# Shaping a minibinder against a Pseudomonadales thioesterase

The target is a thioesterase from Pseudomonadales: MELGMTLEEITSEGLIVRLPYSDKIVGNPDTGVIHGGAITSLMDQSCGLAVAQAIAPDFDITPTIDLRIDYMKPAEPGKDVYAYVEAYRKTRSVVFARGVAYQTNREDPIAHCVANFMRMGLSKVPWKSNKKDEGAAQ

The starting binder: SERARELRKEIKELAKEMEELAKEQGGTVRVRLKSPNGGSEYDFVGGDADVDEDVDEEELEWILRQLARSLIALIMFVRAQ

Structure prediction before any mutation:
């Protein structure tokens, strides 16, 4: 399902993604309350993007290891949801990310998120490394 | 210097490329950078990336790295949509 998310802002530390309010993400049509799965998808995709930012220029596929979301209050119907996310620690095997979902003020979030992503190392090819050593001399 | 001139040109080219890619998602993207050394702030929006002439080469190289990382993130975002 396409959620219509847009990348709104990139900072030196992280990024902001917008999840536009639409009937596609409504969980209860009588109240307009947003489905919790939409917030989960927003945070998972946004954190993954922050990981991509943090490991650049390396290319890798970084599947989610773990994602924990603390829902603190329901989203107000009729308003977009924003995610601010950042990668805050890189190791050889794992990138750690965190973020908040909010609607008006980042300091008054509707949810907090912590996530871990696996680094698979797909940009490292041992046989090409050996040929590169030979080719570099040429 | 010539190096600073080349860095400014590359910064402008990346910012323009980011704006063109952002238009593919139907919008624009804002890049806001805060330098770790002096608290200098840079705010690039709409493909505009003019950097003051008194910014030194080390800072320009840092800005360029941040924009390159930003472009990669934007590419991955647009491709995932």
């Amino acid at each position: 399902m396409e959620l219509g998310m847009t990348l709104e802002e990139i900072t030196s530390e992280g990024l902001i993604v917008r999840l536009p309010y639409s009937d596609k993400i409504v969980g209860n049509p009588d109240t307009g309350v947003i489905h919790g799965g939409a917030i989960t998808s927003l945070m998972d995709q946004s954190c993954g993007l922050a990981v991509a930012q943090a490991i650049a220029p390396d290319f890798d596929i970084t599947p989610t290891i773990d994602l924990r979301i603390d829902y603190m209050k329901p989203a107000e119907p009729g308003k977009d949801v924003y995610a601010y996310v950042e990668a805050y620690r890189k190791t050889r095997s794992v990138v750690f990310a965190r973020g908040v979902a909010y609607q008006t003020n980042r300091e008054d979030p509707i949810a907090h998120c912590v996530a871990n992503f696996m680094r698979m190392g797909l940009s490292k090819v041992p046989w090409k490394s050996n040929k590169k050593d030979e080719g570099a001399a040429q | 210097s010539e190096r600073a001139r080349e860095l400014r040109k590359e910064i402008k080219e990346l910012a323009k490329e980011m704006e063109e890619l952002a238009k593919e998602q139907g919008g624009t993207v804002r890049v806001r950078l805060k330098s770790p050394n002096g608290g200098s702030e840079y705010d690039f929006v709409g493909g505009d990336a003019d950097v003051d002439e008194d910014v030194d080469e080390e800072e320009l190289e840092w800005i360029l790295r941040q924009l390159a990382r930003s472009l990669i993130a934007l590419i991955m975002f647009v491709r995932a949509q």

Every structure and every effect on binding here is a computed prediction, presumably a reasonable guess, but not a measurement.

## The binder's first strand and second helix

The first variant combines p.Leu33His and p.Leu74Met. Leu33, on the binder's first strand, touches target Ser12, while Leu74, on its second helix, meets target Leu7. The predicted call is worse, so the starting design remains the reference, the best design so far. His33 contacts target Thr11 and hydrogen-bonds to the backbone of target Ser12, and Met74 shifts to target Ile10. However, binder Arg32 and Lys34 lose their backbone hydrogen bonds to target Ser12. Disturbed strand pairing may outweigh the new bond, though either mutation could be responsible.

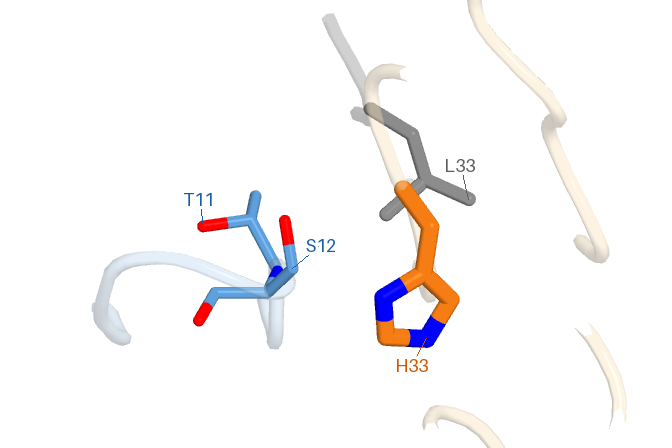
Binder p.Leu33His beside target Thr11 and Ser12, with the old side chain gray, the new one orange and target residues blue. Each close-up shows one of several predicted models, with close polar atoms joined by dashes; the description keeps to bonds found in a majority of the models.

Next come p.Ile72Val and p.Ile75Arg in the second helix. Ile72 rests against target Ala56 and Pro57, whereas Ile75 has no lasting target contact. The computed verdict is an improved binder, which becomes the reference. Val72 keeps only target Ala56, and Arg75 finds no steady partner, so the contacts do not explain the gain.

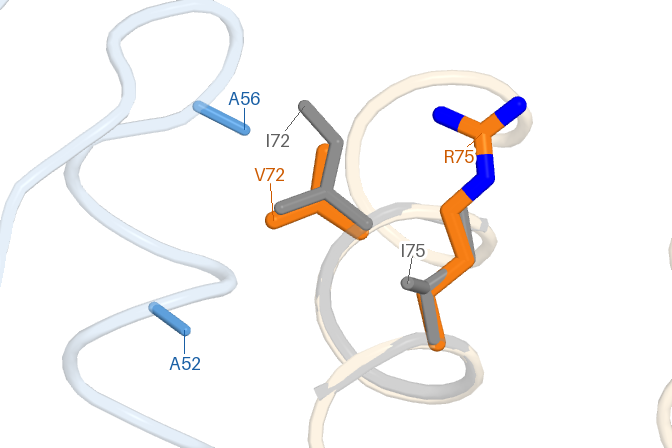
Binder p.Ile72Val and p.Ile75Arg near target Ala52 and Ala56, with the old binder laid onto the new pose.

The mutations p.Glu13Ile and p.Leu33Phe replace a noncontacting first-helix residue and the leucine beside target Ser12. Predicted binding is about unchanged relative to the reference, which stays. Phe33 touches target Thr11 and Ser12, and binder Lys34 again loses its hydrogen bond. This time the backbone pairing of binder Arg32 survives, suggesting that it matters more.

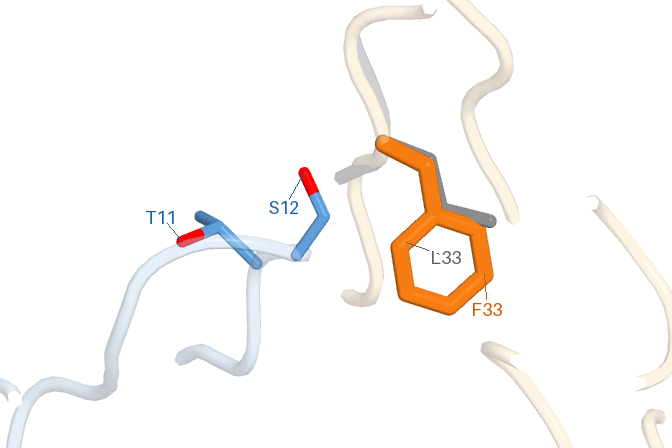
Binder p.Leu33Phe beside target Thr11 and Ser12.

Now consider p.Arg69Asn with p.Met76Gln. Arg69 hydrogen-bonds to the backbone of target Gln53 and touches target Ala56, while Met76 lies against target Leu49 and Ala52. The prediction comes out worse, and neither is kept. Asn69 retains target Ala56 without the hydrogen bond, and Gln76 only grazes the target. Shorter reach at 69 and a polar amide facing a hydrophobic surface at 76 are both plausible costs.

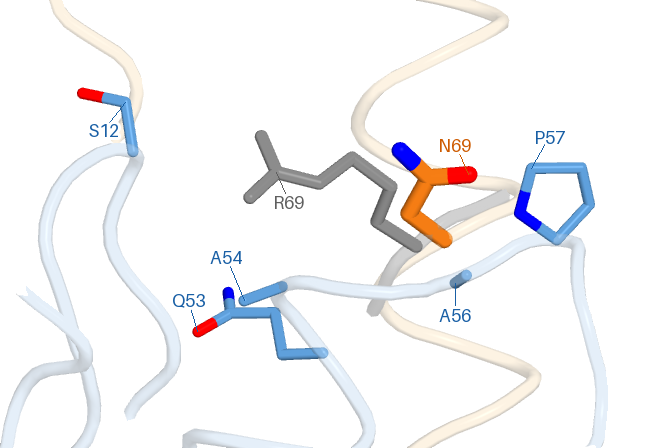
Binder p.Arg69Asn near target Gln53, Ala54, Ala56 and Pro57.

In the variant with p.Ala73Met and p.Gln81Tyr, both old residues make only glancing contacts: Ala73 with target Leu15, Leu49 and Gln53, and Gln81 with target Met5 and Gln45. The modelled verdict is a greatly impaired binder. Met73 presses against target Leu49, Ala52 and Gln53, Tyr81 has no steady partner, and binder Val29, Leu33 and Arg69 lose contacts. The long methionine may wedge the surfaces apart, although its effect is not isolated.

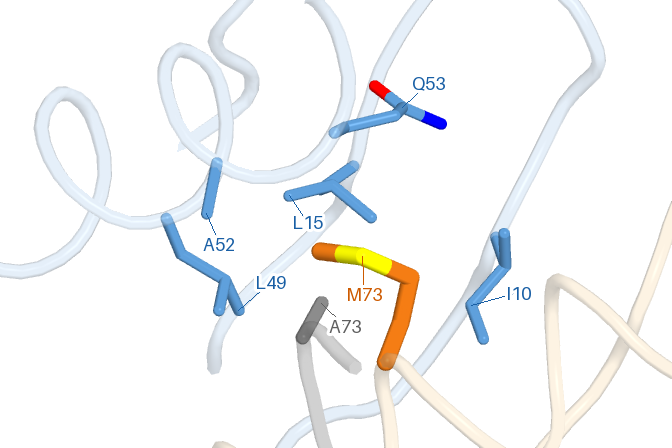
Binder p.Ala73Met among target Ile10, Leu15, Leu49, Ala52 and Gln53.

Both p.Glu6Pro and p.Leu14Ile alter first-helix residues with no sustained target contact. Binding is expected to stay about level with the reference, and neither is carried forward. The new residues also leave the target alone, which may be why even a helix-disrupting proline is tolerated.

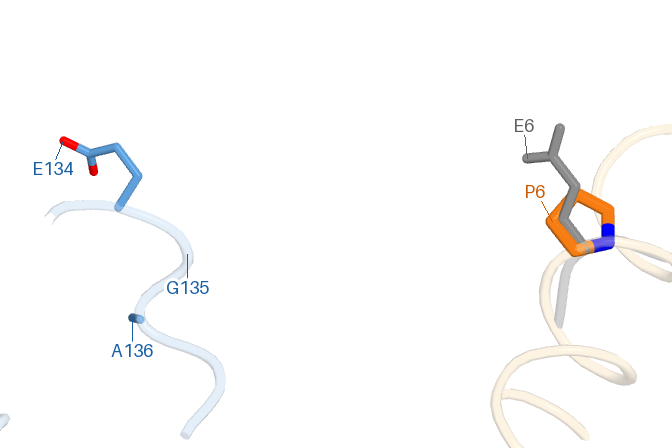
Binder p.Glu6Pro with target Glu134, Gly135 and Ala136.

## Around target Leu7 and Ile10

Take p.Val72Met with p.Phe77Val. Val72 touches target Ala56, and the Phe77 ring sits among target Met5, Thr6, Leu7, Val17 and Leu49. The predicted call is far worse. Met72 still meets target Ala56, but Val77 reaches only target Leu7 and Leu49. The likeliest cause is that a small side chain leaves much of this mostly hydrophobic patch uncovered.

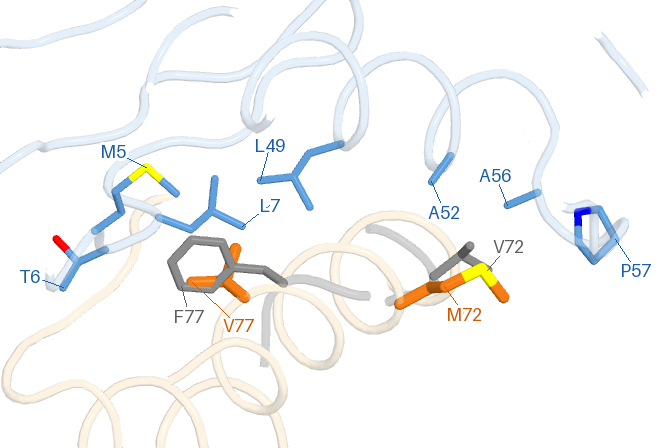
Binder p.Phe77Val and p.Val72Met with target Met5, Thr6, Leu7, Leu49 and Ala56.

The pair p.Glu10Gln and p.Ser70Asn changes binder Glu10, which lacks a steady target partner, and Ser70, which lies against target Ile10. The computed verdict is a severely impaired binder. Gln10 stays uninvolved, while Asn70 keeps target Ile10 and adds a hydrogen bond to target Gln53. Nearby contacts grow, but binder Leu33 leaves target Ser12. These changes hardly explain so large a drop; perhaps the site has little room beyond serine.

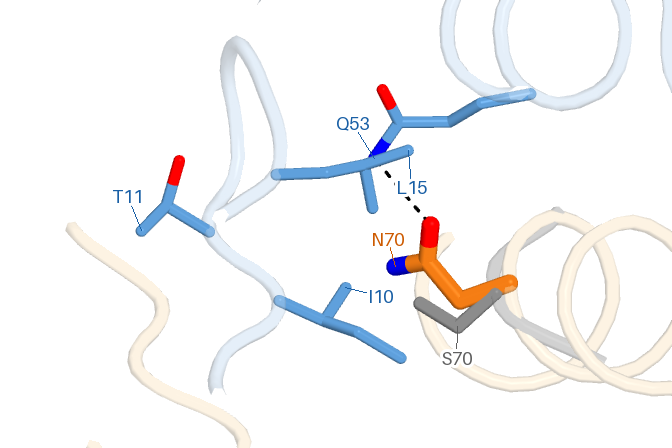
Binder p.Ser70Asn near target Ile10, Thr11, Leu15 and Gln53.

With p.Ser70Pro and p.Phe77Ile, the serine on target Ile10 and the ring over the target Leu7 patch change together. Predicted binding is much weaker than for the reference. No reliable arrangement of the complex emerges, so new contacts cannot be read. Proline may distort the helix, and isoleucine probably cannot cover what the ring does.

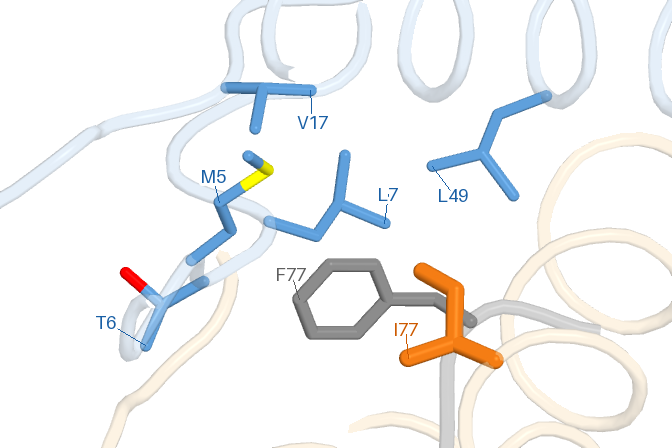
Binder p.Phe77Ile with target Met5, Thr6, Leu7, Val17 and Leu49.

Next are p.Val29Ala and p.Ser70Lys. Val29, in the loop before the first strand, touches target Leu7 and Ile10, sharing the latter with binder Ser70. The modelled call is far worse, and the binder's placement is uncertain. Alanine presumably removes hydrophobic cover, while lysine may force a long, charged chain into a tight space.

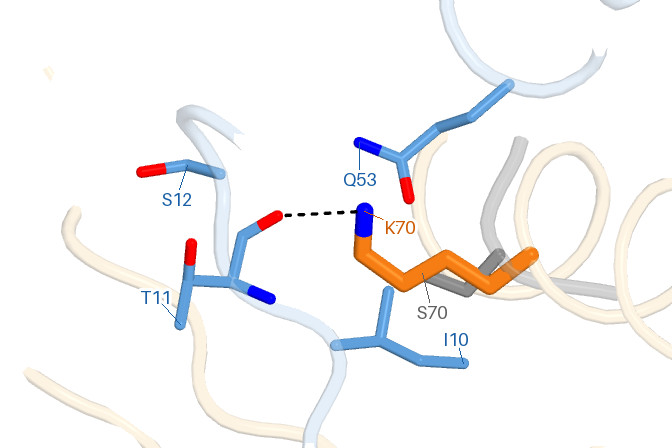
Binder p.Ser70Lys near target Ile10, Thr11, Ser12 and Gln53.

The mutations p.Gly27Met and p.Ala68Leu fall in that loop and the second helix, at positions without steady target contacts. The predicted verdict is an improved binder, and both enter the reference. Met27 now lies against target Thr6 and Leu7, while Leu68 makes no lasting contact. The flexible methionine probably extends the hydrophobic interface, though leucine could contribute indirectly.

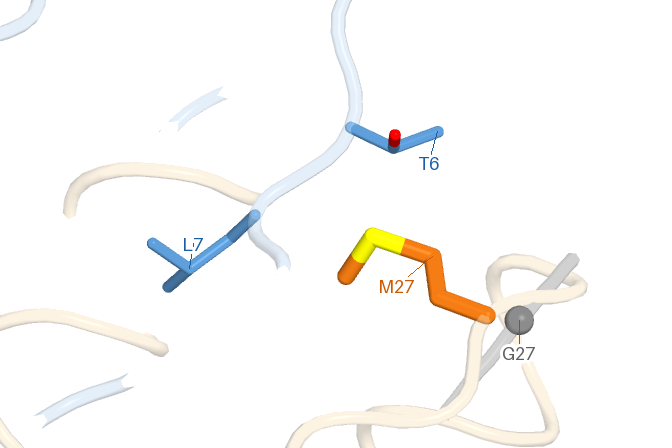
Binder p.Gly27Met beside target Thr6 and Leu7.

In p.Leu33Pro with p.Ser70Asp, the old residues touch target Ser12 and Ile10, respectively. Computed binding falls far below the reference, with no dependable bound structure. Proline lacks a backbone amide hydrogen and suits strands poorly, and burying aspartate's charge against an isoleucine is costly. Either could account for the result.

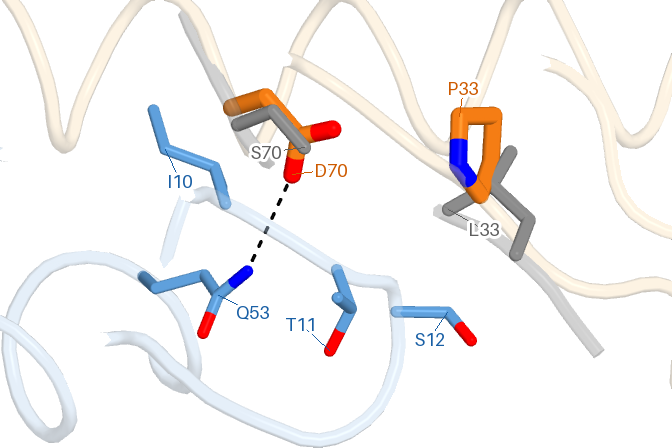
Binder p.Ser70Asp and p.Leu33Pro with target Ile10, Thr11, Ser12 and Gln53.

Another variant joins p.Trp62Ala to p.Phe77Ile. Trp62 leans on target Ser12 from the second helix, and Phe77 now covers target Met5, Thr6, Leu7 and Leu49. The predicted call is far worse, and the complex is too uncertain to interpret. Replacing Phe77 has accompanied a large drop each time, which implicates the ring, although always alongside another mutation.

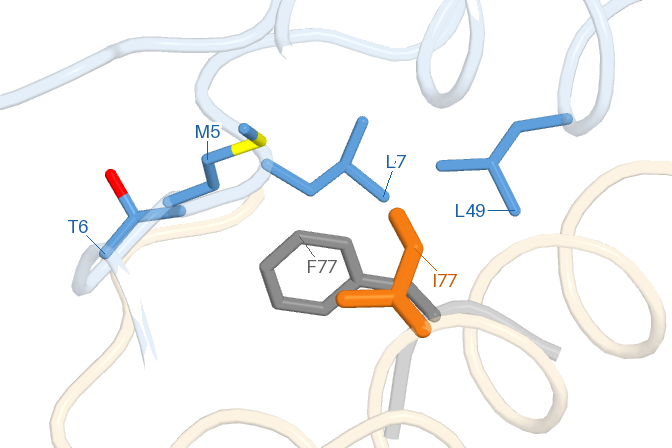
Binder p.Phe77Ile among target Met5, Thr6, Leu7 and Leu49.

Now take p.Met27Ala and p.Ser40Lys. Met27 contacts target Thr6 and Leu7, while Ser40, on the binder's second strand, has no stable partner. The computed verdict is an impaired binder. Neither new residue holds a target contact, though binder Leu68 picks up target Trp127. A decline with Leu68 still present supports the inference that the Met27 side chain is useful.

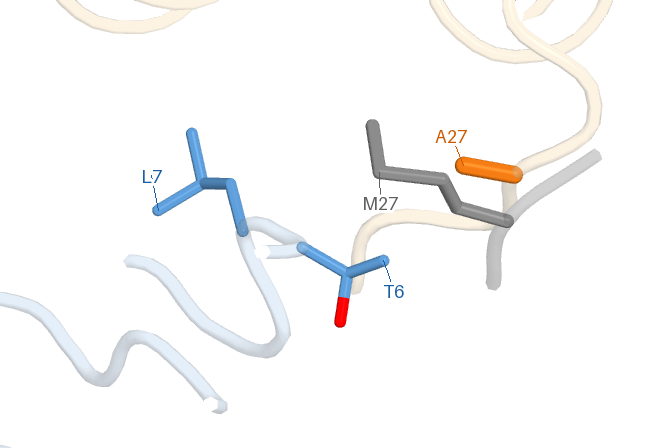
Binder p.Met27Ala beside target Thr6 and Leu7.

## Along the target's strand and helix

The neighbouring mutations p.Ala73Val and p.Leu74Val redistribute bulk on the second helix. Ala73 brushes target Leu15, Leu49 and Gln53, and Leu74 rests on target Leu7. Predicted binding improves, making this variant the reference. Val73 bridges Ile10 on the target's strand and Leu49 and Gln53 on its helix. Val74 only skims target Leu7 and Ile10, and binder Leu33 and Trp62 leave target Ser12. Compact valine may fill a gap at 73 that methionine overfills, but the two mutations are not tested separately.

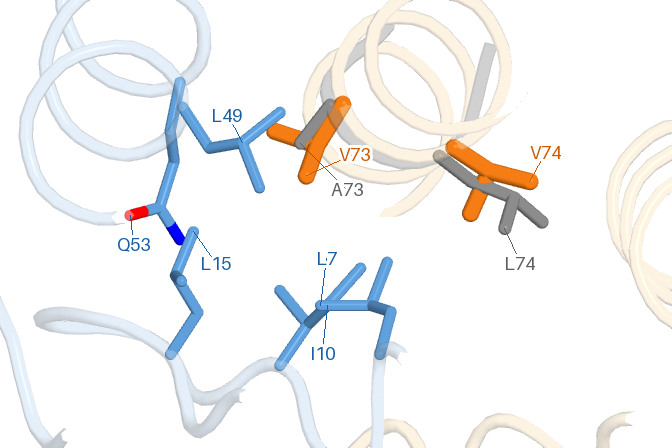
Binder p.Ala73Val and p.Leu74Val with target Leu7, Ile10, Leu15, Leu49 and Gln53.

With p.Gln25Met and p.Leu67Met, each binder helix changes at a position lacking steady target contact. The modelled call is no real difference, so the reference stands. Neither methionine engages the target, suggesting that added hydrophobic surface does little without a partner.

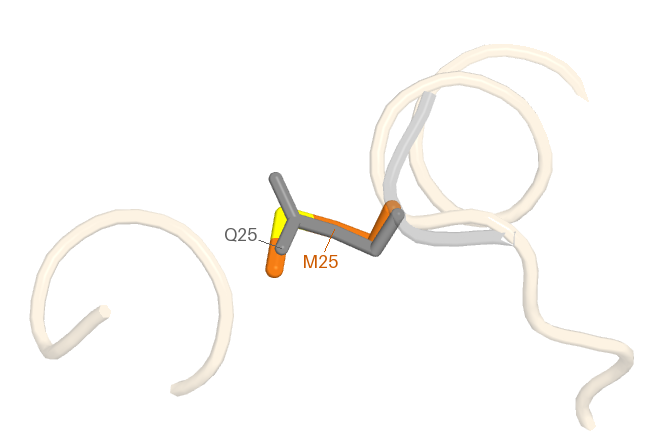
Binder p.Gln25Met, with no target residue close enough to draw.

Back in the loop are p.Thr28Ile and p.Val29Ile. Thr28 lightly meets target Leu7 and Glu8, and Val29 sits against target Leu7 and Ile10. The predicted verdict is a roughly equivalent binder, which is not adopted. The isoleucines reproduce the old contacts, so their extra bulk apparently adds little.

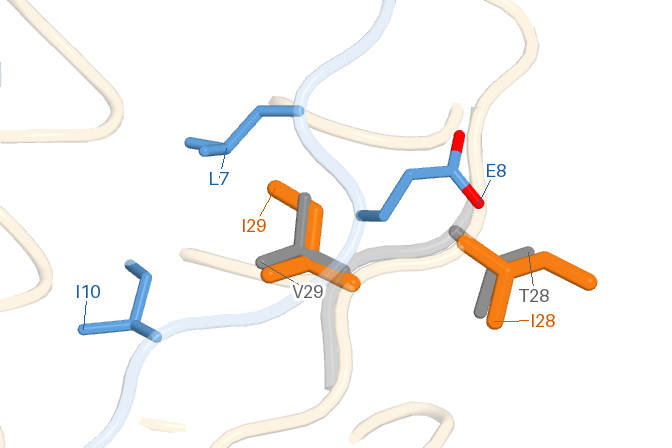
Binder p.Val29Ile and p.Thr28Ile near target Leu7, Glu8 and Ile10.

On the first strand, consider p.Arg30Tyr and p.Arg32Leu. Arg30 pairs backbone to backbone with target Glu8 and Ile10. Arg32 does so with target Ile10 and Ser12, and forms a salt bridge with target Glu9. Binding is predicted to weaken relative to the reference. Tyr30 preserves its pairing, and both new residues touch target Glu9, but the salt bridge disappears, as do the backbone bonds from binder positions 32 and 34 to target Ser12. The Arg32 charge may help hold this end of the strand in place.

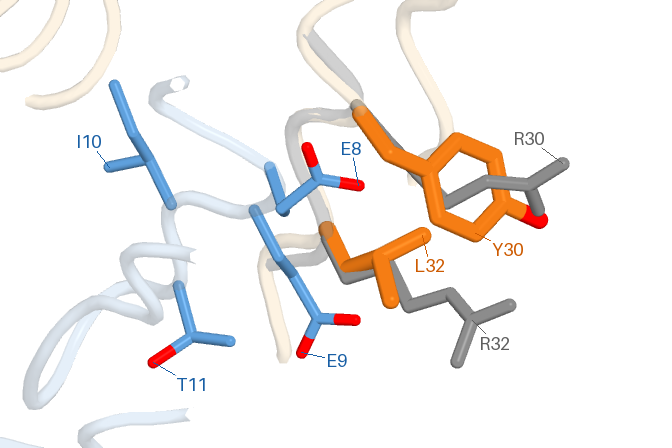
Binder p.Arg32Leu and p.Arg30Tyr along target Glu8, Glu9, Ile10 and Thr11.

The pair p.Val72Ile and p.Met76Pro alters Val72, against target Ala56, and Met76, against target Leu49 and Ala52. The computed call is far worse. Ile72 regains target Pro57, but Pro76 holds no contact, binder Val73 loses target Ile10, and binder Lys34 loses its hydrogen bond. Since the starting design accommodates Ile72, proline is the stronger suspect: it removes a hydrophobic contact and probably bends the helix.

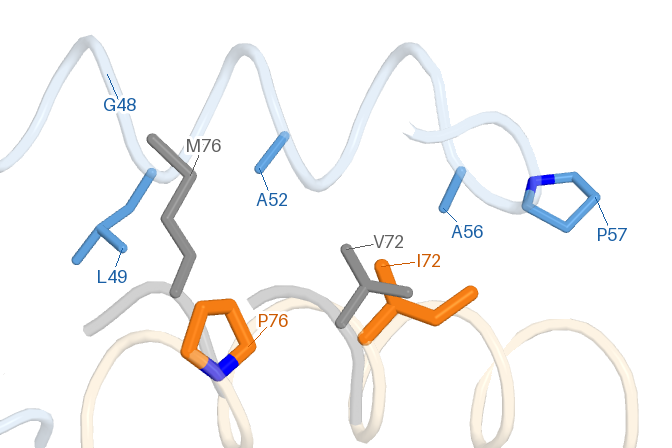
Binder p.Val72Ile and p.Met76Pro near target Leu49, Ala52, Ala56 and Pro57.

## The whole interface

The best design carries p.Gly27Met, p.Ala68Leu, p.Ile72Val, p.Ala73Val, p.Leu74Val and p.Ile75Arg. It is predicted to bind far better than the start, with a confidently modelled interface.

Its sequence: SERARELRKEIKELAKEMEELAKEQGMTVRVRLKSPNGGSEYDFVGGDADVDEDVDEEELEWILRQLLRSLVVVRMFVRAQ

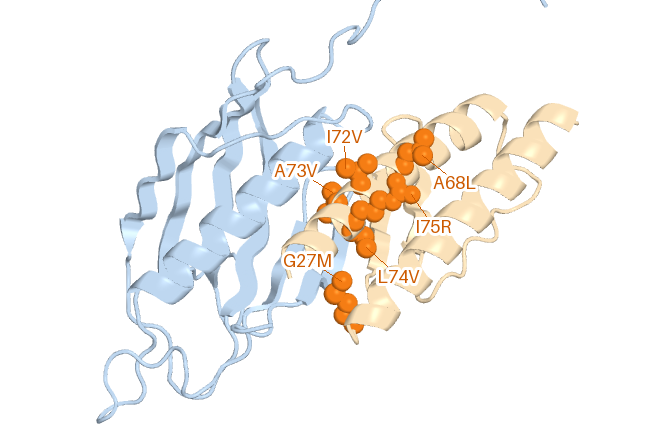
The final complex, with the target pale blue, the binder pale orange and side chains that differ from the start as orange spheres.

The predictions favor a binder strand whose backbone, at positions 30, 32 and 34, hydrogen-bonds along target Glu8 to Ser12, with Arg32 offering a positive charge to target Glu9. In the preceding loop, they favor a long hydrophobic side chain at 27 and valine or isoleucine at 29, together covering target Thr6, Leu7 and Ile10.

On the binder's second helix, they favor Arg69 reaching the backbone of target Gln53, a small serine at 70 against target Ile10, and compact valines at 72 and 73. Hydrophobic Met76 belongs over target Leu49 and Ala52, and aromatic Phe77 across the patch around target Leu7.

Because the mutations come in pairs, these preferences remain inferences. The predictions argue against bulk or charge at binder position 70, a long side chain at 73, a polar one at 76, a smaller one at 77, and proline within the contacting strand or helix.